# Reading a Nanobody Interface, Edit by Edit

The target is the phosphorylated carbohydrates phosphatase TM_1254 from Blautia.

Target sequence, numbered from 1 along the chain: MIRGAIFDMDGTLLDSMGYWRHLAEQYLAEKGIQAEEGLNDTLLRMTVHQGAIYIKETYQIQESPEAIMEGIGKLMSENYSLRVQPKKGVVPFLKMLHHNHIQMCVATATDEYLAKEALKRTGIWKYFKGIYTCAGVGYDKSTPHIYEAALTYLDLAKEEVLVFEDAIHAARTARDAGFKVVGVYDAWEPETVKLQAMVYRYTKDFSEMEALIQ

Starting nanobody sequence, also numbered straight through from 1: QVQLVETGGGLVQAGGSLRLSCVASGGTYDIDRMGWFRQAPGKERDFVAGIKWYTGSTYYQDSVKGRFTISRDNAKNTVYLQMNSLKPEDTAVYYCKAAIMNLATGSPIDSVWGRGTLVTVSS

Predicted starting complex, target first:
Amino acid sequence: MIRGAIFDMDGTLLDSMGYWRHLAEQYLAEKGIQAEEGLNDTLLRMTVHQGAIYIKETYQIQESPEAIMEGIGKLMSENYSLRVQPKKGVVPFLKMLHHNHIQMCVATATDEYLAKEALKRTGIWKYFKGIYTCAGVGYDKSTPHIYEAALTYLDLAKEEVLVFEDAIHAARTARDAGFKVVGVYDAWEPETVKLQAMVYRYTKDFSEMEALIQ
Amino acid sequence: QVQLVETGGGLVQAGGSLRLSCVASGGTYDIDRMGWFRQAPGKERDFVAGIKWYTGSTYYQDSVKGRFTISRDNAKNTVYLQMNSLKPEDTAVYYCKAAIMNLATGSPIDSVWGRGTLVTVSS
Repeated sequence: MIRGAIFDMDGTLLDSMGYWRHLAEQYLAEKGIQAEEGLNDTLLRMTVHQGAIYIKETYQIQESPEAIMEGIGKLMSENYSLRVQPKKGVVPFLKMLHHNHIQMCVATATDEYLAKEALKRTGIWKYFKGIYTCAGVGYDKSTPHIYEAALTYLDLAKEEVLVFEDAIHAARTARDAGFKVVGVYDAWEPETVKLQAMVYRYTKDFSEMEALIQ
Repeated sequence: QVQLVETGGGLVQAGGSLRLSCVASGGTYDIDRMGWFRQAPGKERDFVAGIKWYTGSTYYQDSVKGRFTISRDNAKNTVYLQMNSLKPEDTAVYYCKAAIMNLATGSPIDSVWGRGTLVTVSS
């Protein structure tokens, strides 16, 4: 019987992945610069610092790479605090889980203050017993530490808990650690077919999810 | 290739202080964040403190808040951990970690660990 849920935030609870993928374009647009087609794909291969240098040189920006990094970071923070919205069906789904006494936690790679700000603004923070961040646990989602920390806090057996994830690498980590994973569709996950094949259950949006807890 | 070297460990009495240093070399322009972890005998490696390299934002495990301070000196490619009000429970090997992050996803590309420095807090 399912008694708990651990939710990834970006691409699972919040429709934020498009903001990440278009962040550099958004930054350039604020400077009155139209980004070249394919900029996002180019940046997928770069570190933050490499990307800032690339942007500076390609678009002849007079600011230092460090100032560009800072400006992009500020813009991302603004997207969480002002713009990002819940994924389709998330709010009714969380309400239903709450009515069924399912305990819920967030497990996210996003910094805690940004995550809390977005969850509070969108009205869904109240459903979560706690939040765990990669920075707070000291490990990224290539290891199961964040899911194990959330499980310990819920004080439930793994068999009683669902992990919700949109990213194949994070879903694989949770699955390999023995968690039941529900894969969640996100337009920006390129390996959707593989994700669907490897998880306990898969959904395109949360409007279909009532049967999972029955 | 980024390399990390920790120094400053040693034996100290409970209530005392130590300052750890972690010097980064080789390819350091790509480092996005650095942090300290510790491993007590028979236990897993636990997060202690972290700092975002370019912005200076800091994060702490609850058990060390108010006692430990992480800081950076970008000119020296060095991160410090000032440890005050030390307790026997703080006894561990302290490791420095550096992470390299992707711009378009905010996800880590790679991370590097130092070899560690032993801190022993005696009662």

Every structure described here, and every gain, loss or lack of change in binding, is a computational estimate, not a measurement.

## L103W with I109V

The starting design is the first parent, and both edits fall in its CDR3 loop. Leu103 packs on the target's Leu43, Val48, Gly51 and Ile72, and its backbone hydrogen-bonds with the backbone of Met46. Ile109 packs on the target's Thr47.

The mutant bearing L103W and I109V is predicted to stick to the target better than the parent, so it becomes the new parent.

Trp103 keeps all of Leu103's contacts and adds the target's Ala24 and Ile55. Val109 only grazes Asp140. The binder also shifts on the target, and its Asp30 gains hydrogen bonds to the backbone of Val48 and His49. The larger, aromatic Trp103 probably fills more of this greasy patch, but the two edits are not separated.

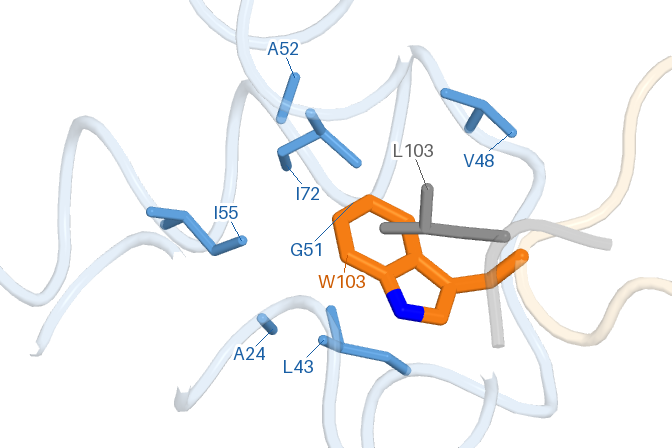
Close-up of L103W, with the old side chain in gray, the new one in orange and the target's Ala24, Leu43, Val48, Gly51, Ala52, Ile55 and Ile72 in blue. Each close-up shows one of several predicted models, with close polar atoms joined by dashes; only those that persist from model to model count as bonds in the text.

## S57I

Ser57 sits in CDR2 and makes no lasting contact with the target. The edit swaps this small polar residue for a larger, greasy one.

With S57I, the overall complex is predicted to be much more tightly bound. The mutant becomes the parent.

Ile57 shows no lasting contact in this model either, so the contacts don't explain the large gain. Because the edit is made alone, though, the predicted benefit belongs to it.

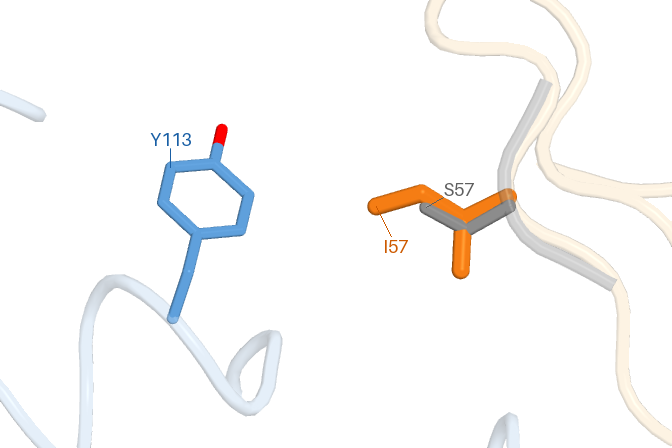
Close-up of S57I beside the target's Tyr113.

## N102S with S107G

Both residues are in CDR3. In the parent, Asn102 lightly touches the target's Met46 and Val48, while Ser107 brushes Ala109.

For binding to the target, N102S with S107G is predicted to be strongly detrimental. The parent stays.

Ser102 still grazes Val48, Gly107 has no lasting contact, and the binder's Trp103 even gains packing on Thr47. So little contact is lost that the size of the drop remains unexplained, and either edit could be responsible.

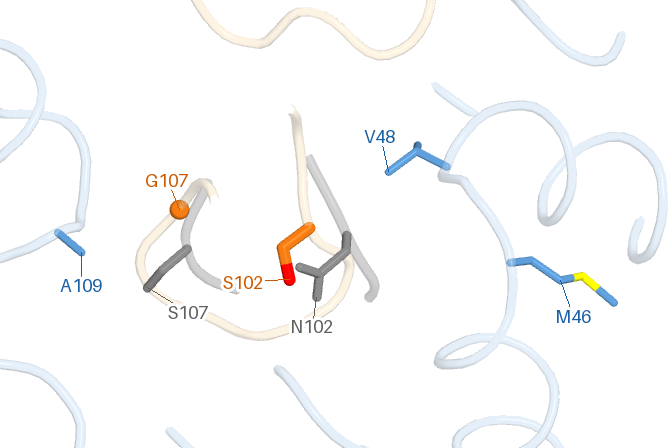
Close-up of N102S and S107G near the target's Met46, Val48 and Ala109.

## R33K with K52P

Arg33, in CDR1, packs on the target's Ala135. Lys52, in CDR2, forms a salt bridge with the target's Asp111, pairing a positive charge with a negative one.

Incorporating R33K and K52P is expected to reduce affinity greatly, and the parent is kept.

Pro52 makes no lasting contact, while Lys33 picks up a salt bridge with Asp111. The binder shifts, and its Asp30 loses its hydrogen bonds to the backbone of Val48 and His49. Uncharged proline cannot replace the salt bridge of Lys52, which may contribute to the loss even though Lys33 partly compensates. The pair leaves the blame undivided.

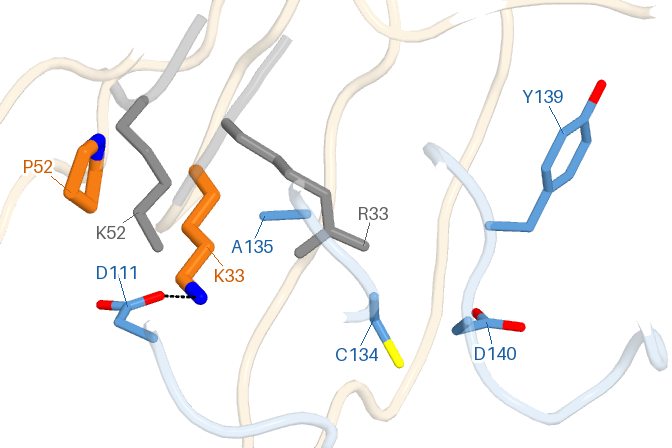
Close-up of R33K and K52P with the target's Asp111, Cys134, Ala135, Tyr139 and Asp140.

## T105V with V109L

Both edits are in CDR3. Thr105 just touches the target's Met17, and Val109 just touches Asp140.

This mutant, carrying T105V and V109L, is predicted to outperform the parent in binding the target. It becomes the new parent.

Val105 now packs on Met17 and Trp20, whereas Leu109 still only grazes Asp140. Trading a polar side chain for a greasy one plausibly suits these two greasy neighbors. The contacts point toward T105V, but they cannot prove that it earns the gain.

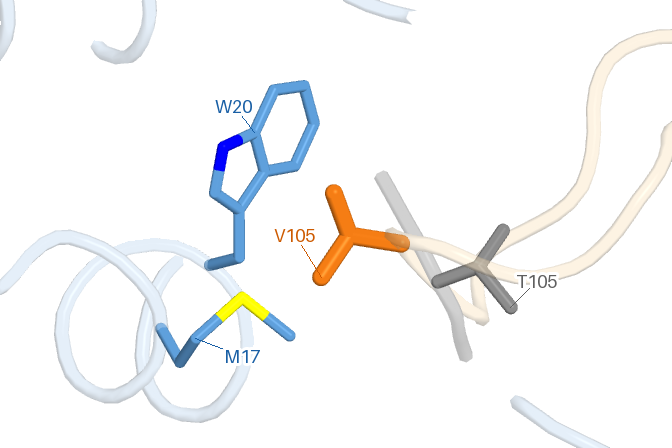
Close-up of T105V against the target's Met17 and Trp20.

## D30Q with A104P

In CDR1, Asp30 hydrogen-bonds to the target's Thr47 and to the backbone of Val48 and His49, and it packs on His49. In CDR3, Ala104 lightly touches Leu44. One edit removes a negative charge; the other introduces a rigid proline.

The mutant bearing D30Q and A104P is predicted to stick to the target much worse than the parent, which remains in place.

The model no longer settles on a reliable binding arrangement, so there are no new contacts to interpret. The result alone doesn't say which edit does the harm.

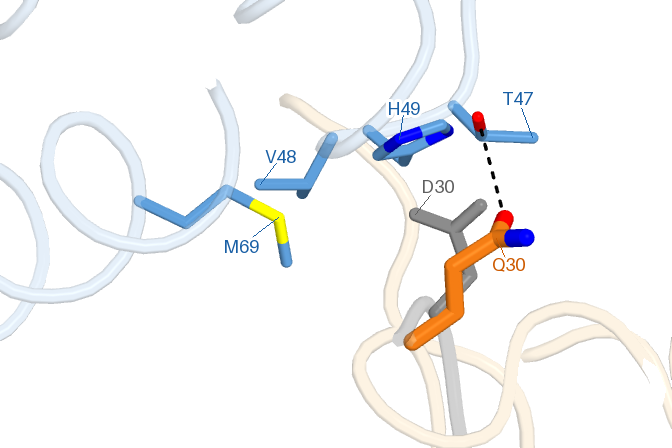
Close-up of D30Q near the target's Thr47, Val48, His49 and Met69.

## D30P with G106L

Asp30 is edited again, starting from the same hydrogen bonds and packing. Its partner this time is Gly106 in CDR3, whose backbone hydrogen-bonds to the target's His169.

With D30P and G106L, the overall complex is predicted to be much more loosely bound. The parent stays.

Again, the modelled arrangement is too uncertain to read. Proline cannot make Asp30's side-chain hydrogen bonds, and leucine adds bulk where glycine has none. Either change could matter, and the pair doesn't separate them.

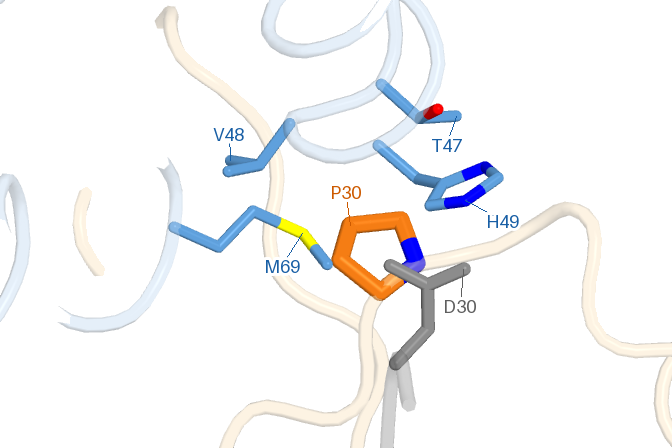
Close-up of D30P near the target's Thr47, Val48, His49 and Met69.

## Y29M with R33Y

Both edits are in CDR1. Tyr29 packs on the target's His49, Glu66 and Met69, and Arg33 packs on Ala135.

For binding to the target, Y29M with R33Y is predicted to be detrimental, so the parent is kept.

Met29 holds on to His49 and Glu66 but loses Met69. Tyr33 keeps Ala135 and gains a hydrogen bond to the backbone of Gly138. Losing the aromatic ring at position 29 may cost more than the new hydrogen bond repays, though this remains a guess for a paired edit.

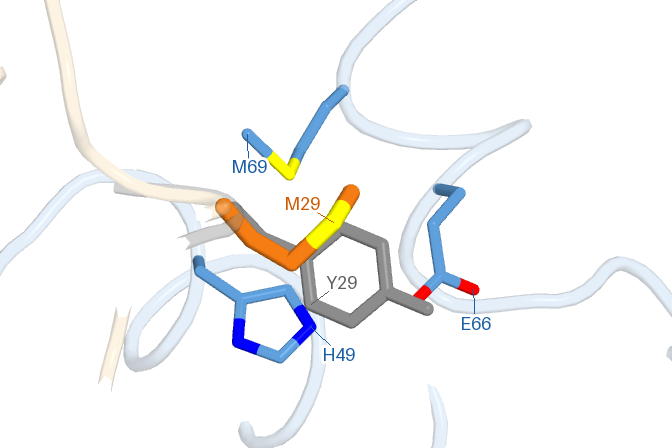
Close-up of Y29M with the target's His49, Glu66 and Met69.

## D30Q

Here D30Q is made without a partner. It replaces the same Asp30, with its hydrogen bonds to Thr47 and to the backbone of Val48 and His49.

Incorporating D30Q is expected to reduce affinity greatly. The parent stays.

No dependable binding arrangement emerges, so the new contacts can't be read. The comparison is still useful: D30Q is predicted to be very harmful by itself, and A104P isn't needed to account for a large loss in the earlier pair.

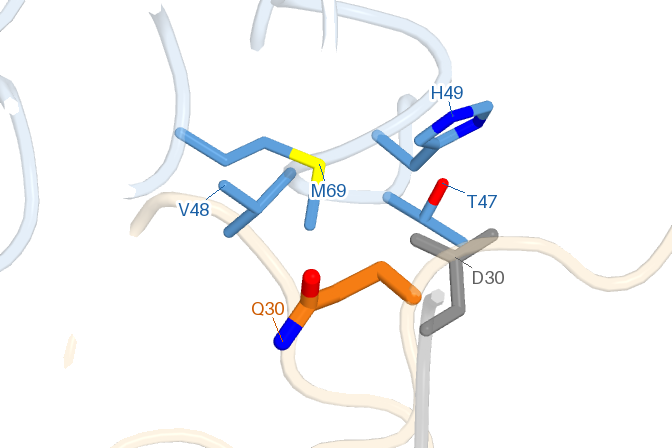
Close-up of D30Q as a single edit, with the target's Thr47, Val48, His49 and Met69.

## V105T with P108V

Both residues are in CDR3. Val105 packs on the target's Met17 and Trp20, and Pro108 packs on Asp140 and His169. The first edit restores the starting design's threonine.

This mutant, carrying V105T and P108V, is predicted to underperform the parent by a wide margin. The parent remains.

Thr105 has no lasting contact, and Val108 only grazes Asp140. The hydrogen bond from Gly106's backbone to His169 also disappears. Polar threonine probably suits the greasy Met17 and Trp20 less well, but P108V may share the blame.

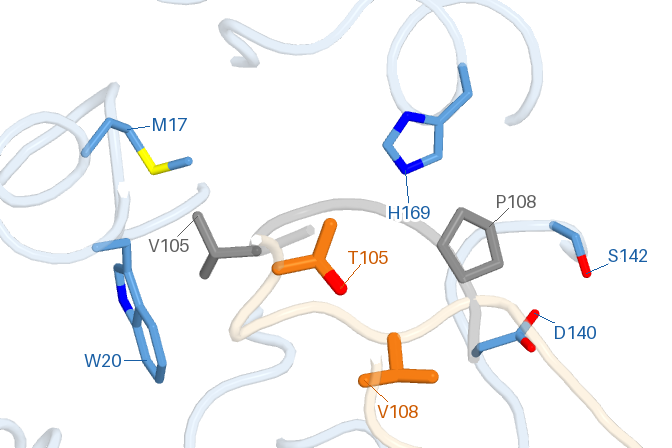
Close-up of V105T and P108V with the target's Met17, Trp20, Asp140, Ser142 and His169.

## D30N

Asparagine is close to aspartate in size but carries no charge. The residue it replaces, Asp30, bonds to Thr47 and to the backbone of Val48 and His49, and packs on His49.

The mutant bearing D30N is predicted to stick to the target worse than the parent, which is retained.

Asn30 keeps both hydrogen bonds to the target's backbone but loses the one to Thr47 and the packing on His49. Meanwhile, the binder's Trp103 gains a hydrogen bond to the backbone of Leu43. These contacts alone don't settle why binding weakens.

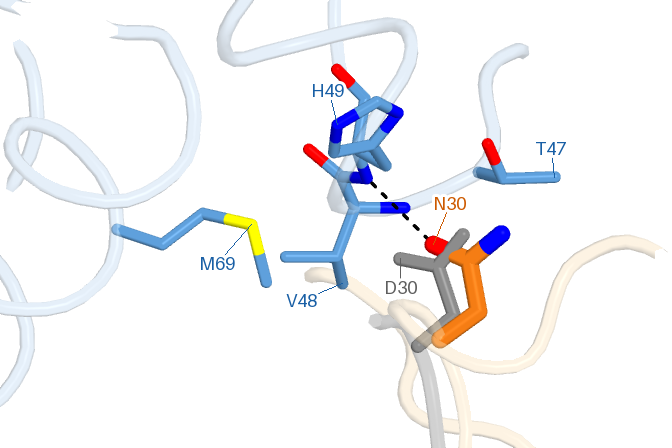
Close-up of D30N near the target's Thr47, Val48, His49 and Met69.

## D30G

Glycine removes Asp30's side chain altogether, and with it the means to make those same hydrogen bonds.

With D30G, the overall complex is predicted to be about as tightly bound as before. Without a gain, the parent stays.

Gly30 only brushes the target's Met69. Elsewhere, the binder's Ile100 gains packing on Thr47, and Met101 gains a backbone hydrogen bond with Val48, but Val105 loses Met17. The new contacts may offset the lost ones. Either way, losing Asp30's contacts cannot by itself explain the other failures at this position.

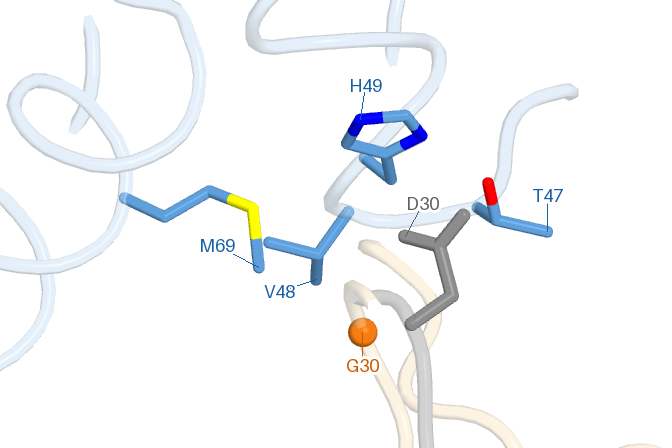
Close-up of D30G near the target's Thr47, Val48, His49 and Met69.

## Y29K with W103I

Tyr29, in CDR1, packs on the target's His49, Glu66 and Met69. Trp103, in CDR3, packs on Leu43, Leu44, Val48, Gly51 and Ile72, and hydrogen-bonds to the backbone of Thr47.

For binding to the target, Y29K with W103I is predicted to be strongly detrimental. The parent stays.

Lys29 keeps only His49. Ile103 loses Leu44 and Ile72, and the binder shifts. Both edits give up an aromatic ring, and the smaller isoleucine probably fills its greasy patch less fully. Their separate costs are unknown.

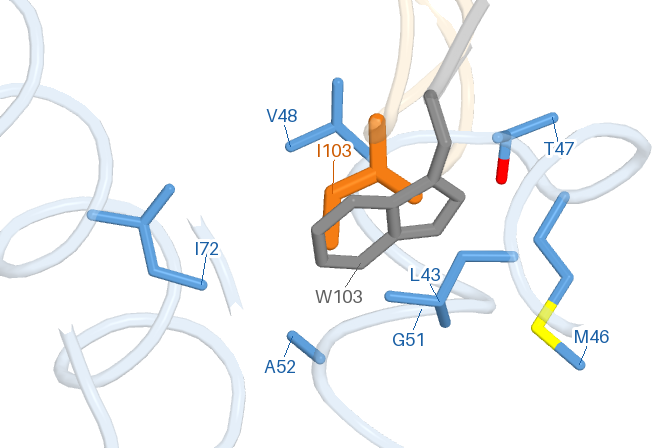
Close-up of W103I with the target's Leu43, Met46, Thr47, Val48, Gly51, Ala52 and Ile72.

## L109F

Leu109, in CDR3, lightly touches the target's Asp140. Phenylalanine is also greasy, but it is bulkier and aromatic.

Incorporating L109F is expected to reduce affinity sharply, so the parent is kept.

The model gives no trustworthy arrangement from which to read contacts. The added bulk may be poorly accommodated, since the smaller isoleucine, valine and leucine all appear in designs with readable interfaces.

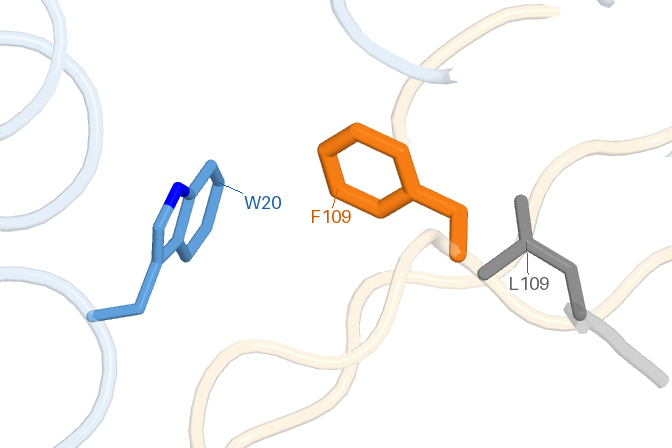
Close-up of L109F near the target's Trp20.

## Y29Q with V105M

Tyr29, in CDR1, packs on the target's His49, Glu66 and Met69. Val105, in CDR3, packs on Met17 and Trp20.

This mutant, carrying Y29Q and V105M, is predicted to fall far short of the parent in binding the target. The parent stands.

Gln29 retains only His49, and Met105 retains only Trp20. Glutamine lacks tyrosine's aromatic ring, a plausible part of the loss, but the cost cannot be divided between the edits.

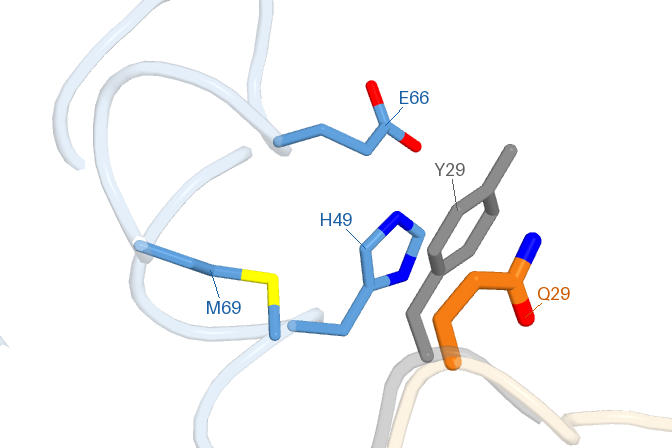
Close-up of Y29Q with the target's His49, Glu66 and Met69.

## The overall best

The best design is the parent that carries S57I, L103W, T105V and I109L relative to the start. It is predicted to bind far better than the starting design.

Final nanobody sequence: QVQLVETGGGLVQAGGSLRLSCVASGGTYDIDRMGWFRQAPGKERDFVAGIKWYTGITYYQDSVKGRFTISRDNAKNTVYLQMNSLKPEDTAVYYCKAAIMNWAVGSPLDSVWGRGTLVTVSS

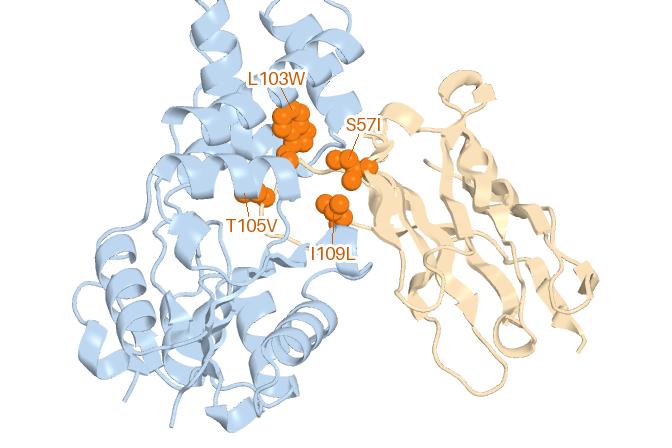
The whole final complex, with the target pale blue, the binder pale orange and the side chains that differ from the start shown as orange spheres.

## What this target wants from a binder

The predictions favor a broad greasy side chain at position 103, set against the target's Leu43, Leu44, Val48, Gly51 and Ile72. Tryptophan does best there, although both comparisons involve paired edits. Position 105 favors compact, greasy valine beside Met17 and Trp20; threonine and methionine fare worse, again in pairs.

Position 57 gives the clearest gain: isoleucine over serine, tested alone. In the final model it packs on the target's Tyr113, a contact that may help.

At position 29, keep tyrosine against His49, Glu66 and Met69. Methionine, lysine and glutamine all accompany losses, always with a second edit. Lysine at 52 offers a charge match for Asp111, and replacing it with proline is risky, though that too is tested only in a pair.

Position 30 calls for caution. Aspartate is a sound default and glycine is tolerated, but asparagine is worse and glutamine far worse, with no simple rule to cover them all. At 109, leucine is a reasonable choice and phenylalanine is best avoided. Finally, the predictions favor leaving Asn102, Ala104, Gly106, Ser107 and Pro108 alone, since the pairs that alter them all lose heavily, even if the culprit within each pair is not always known.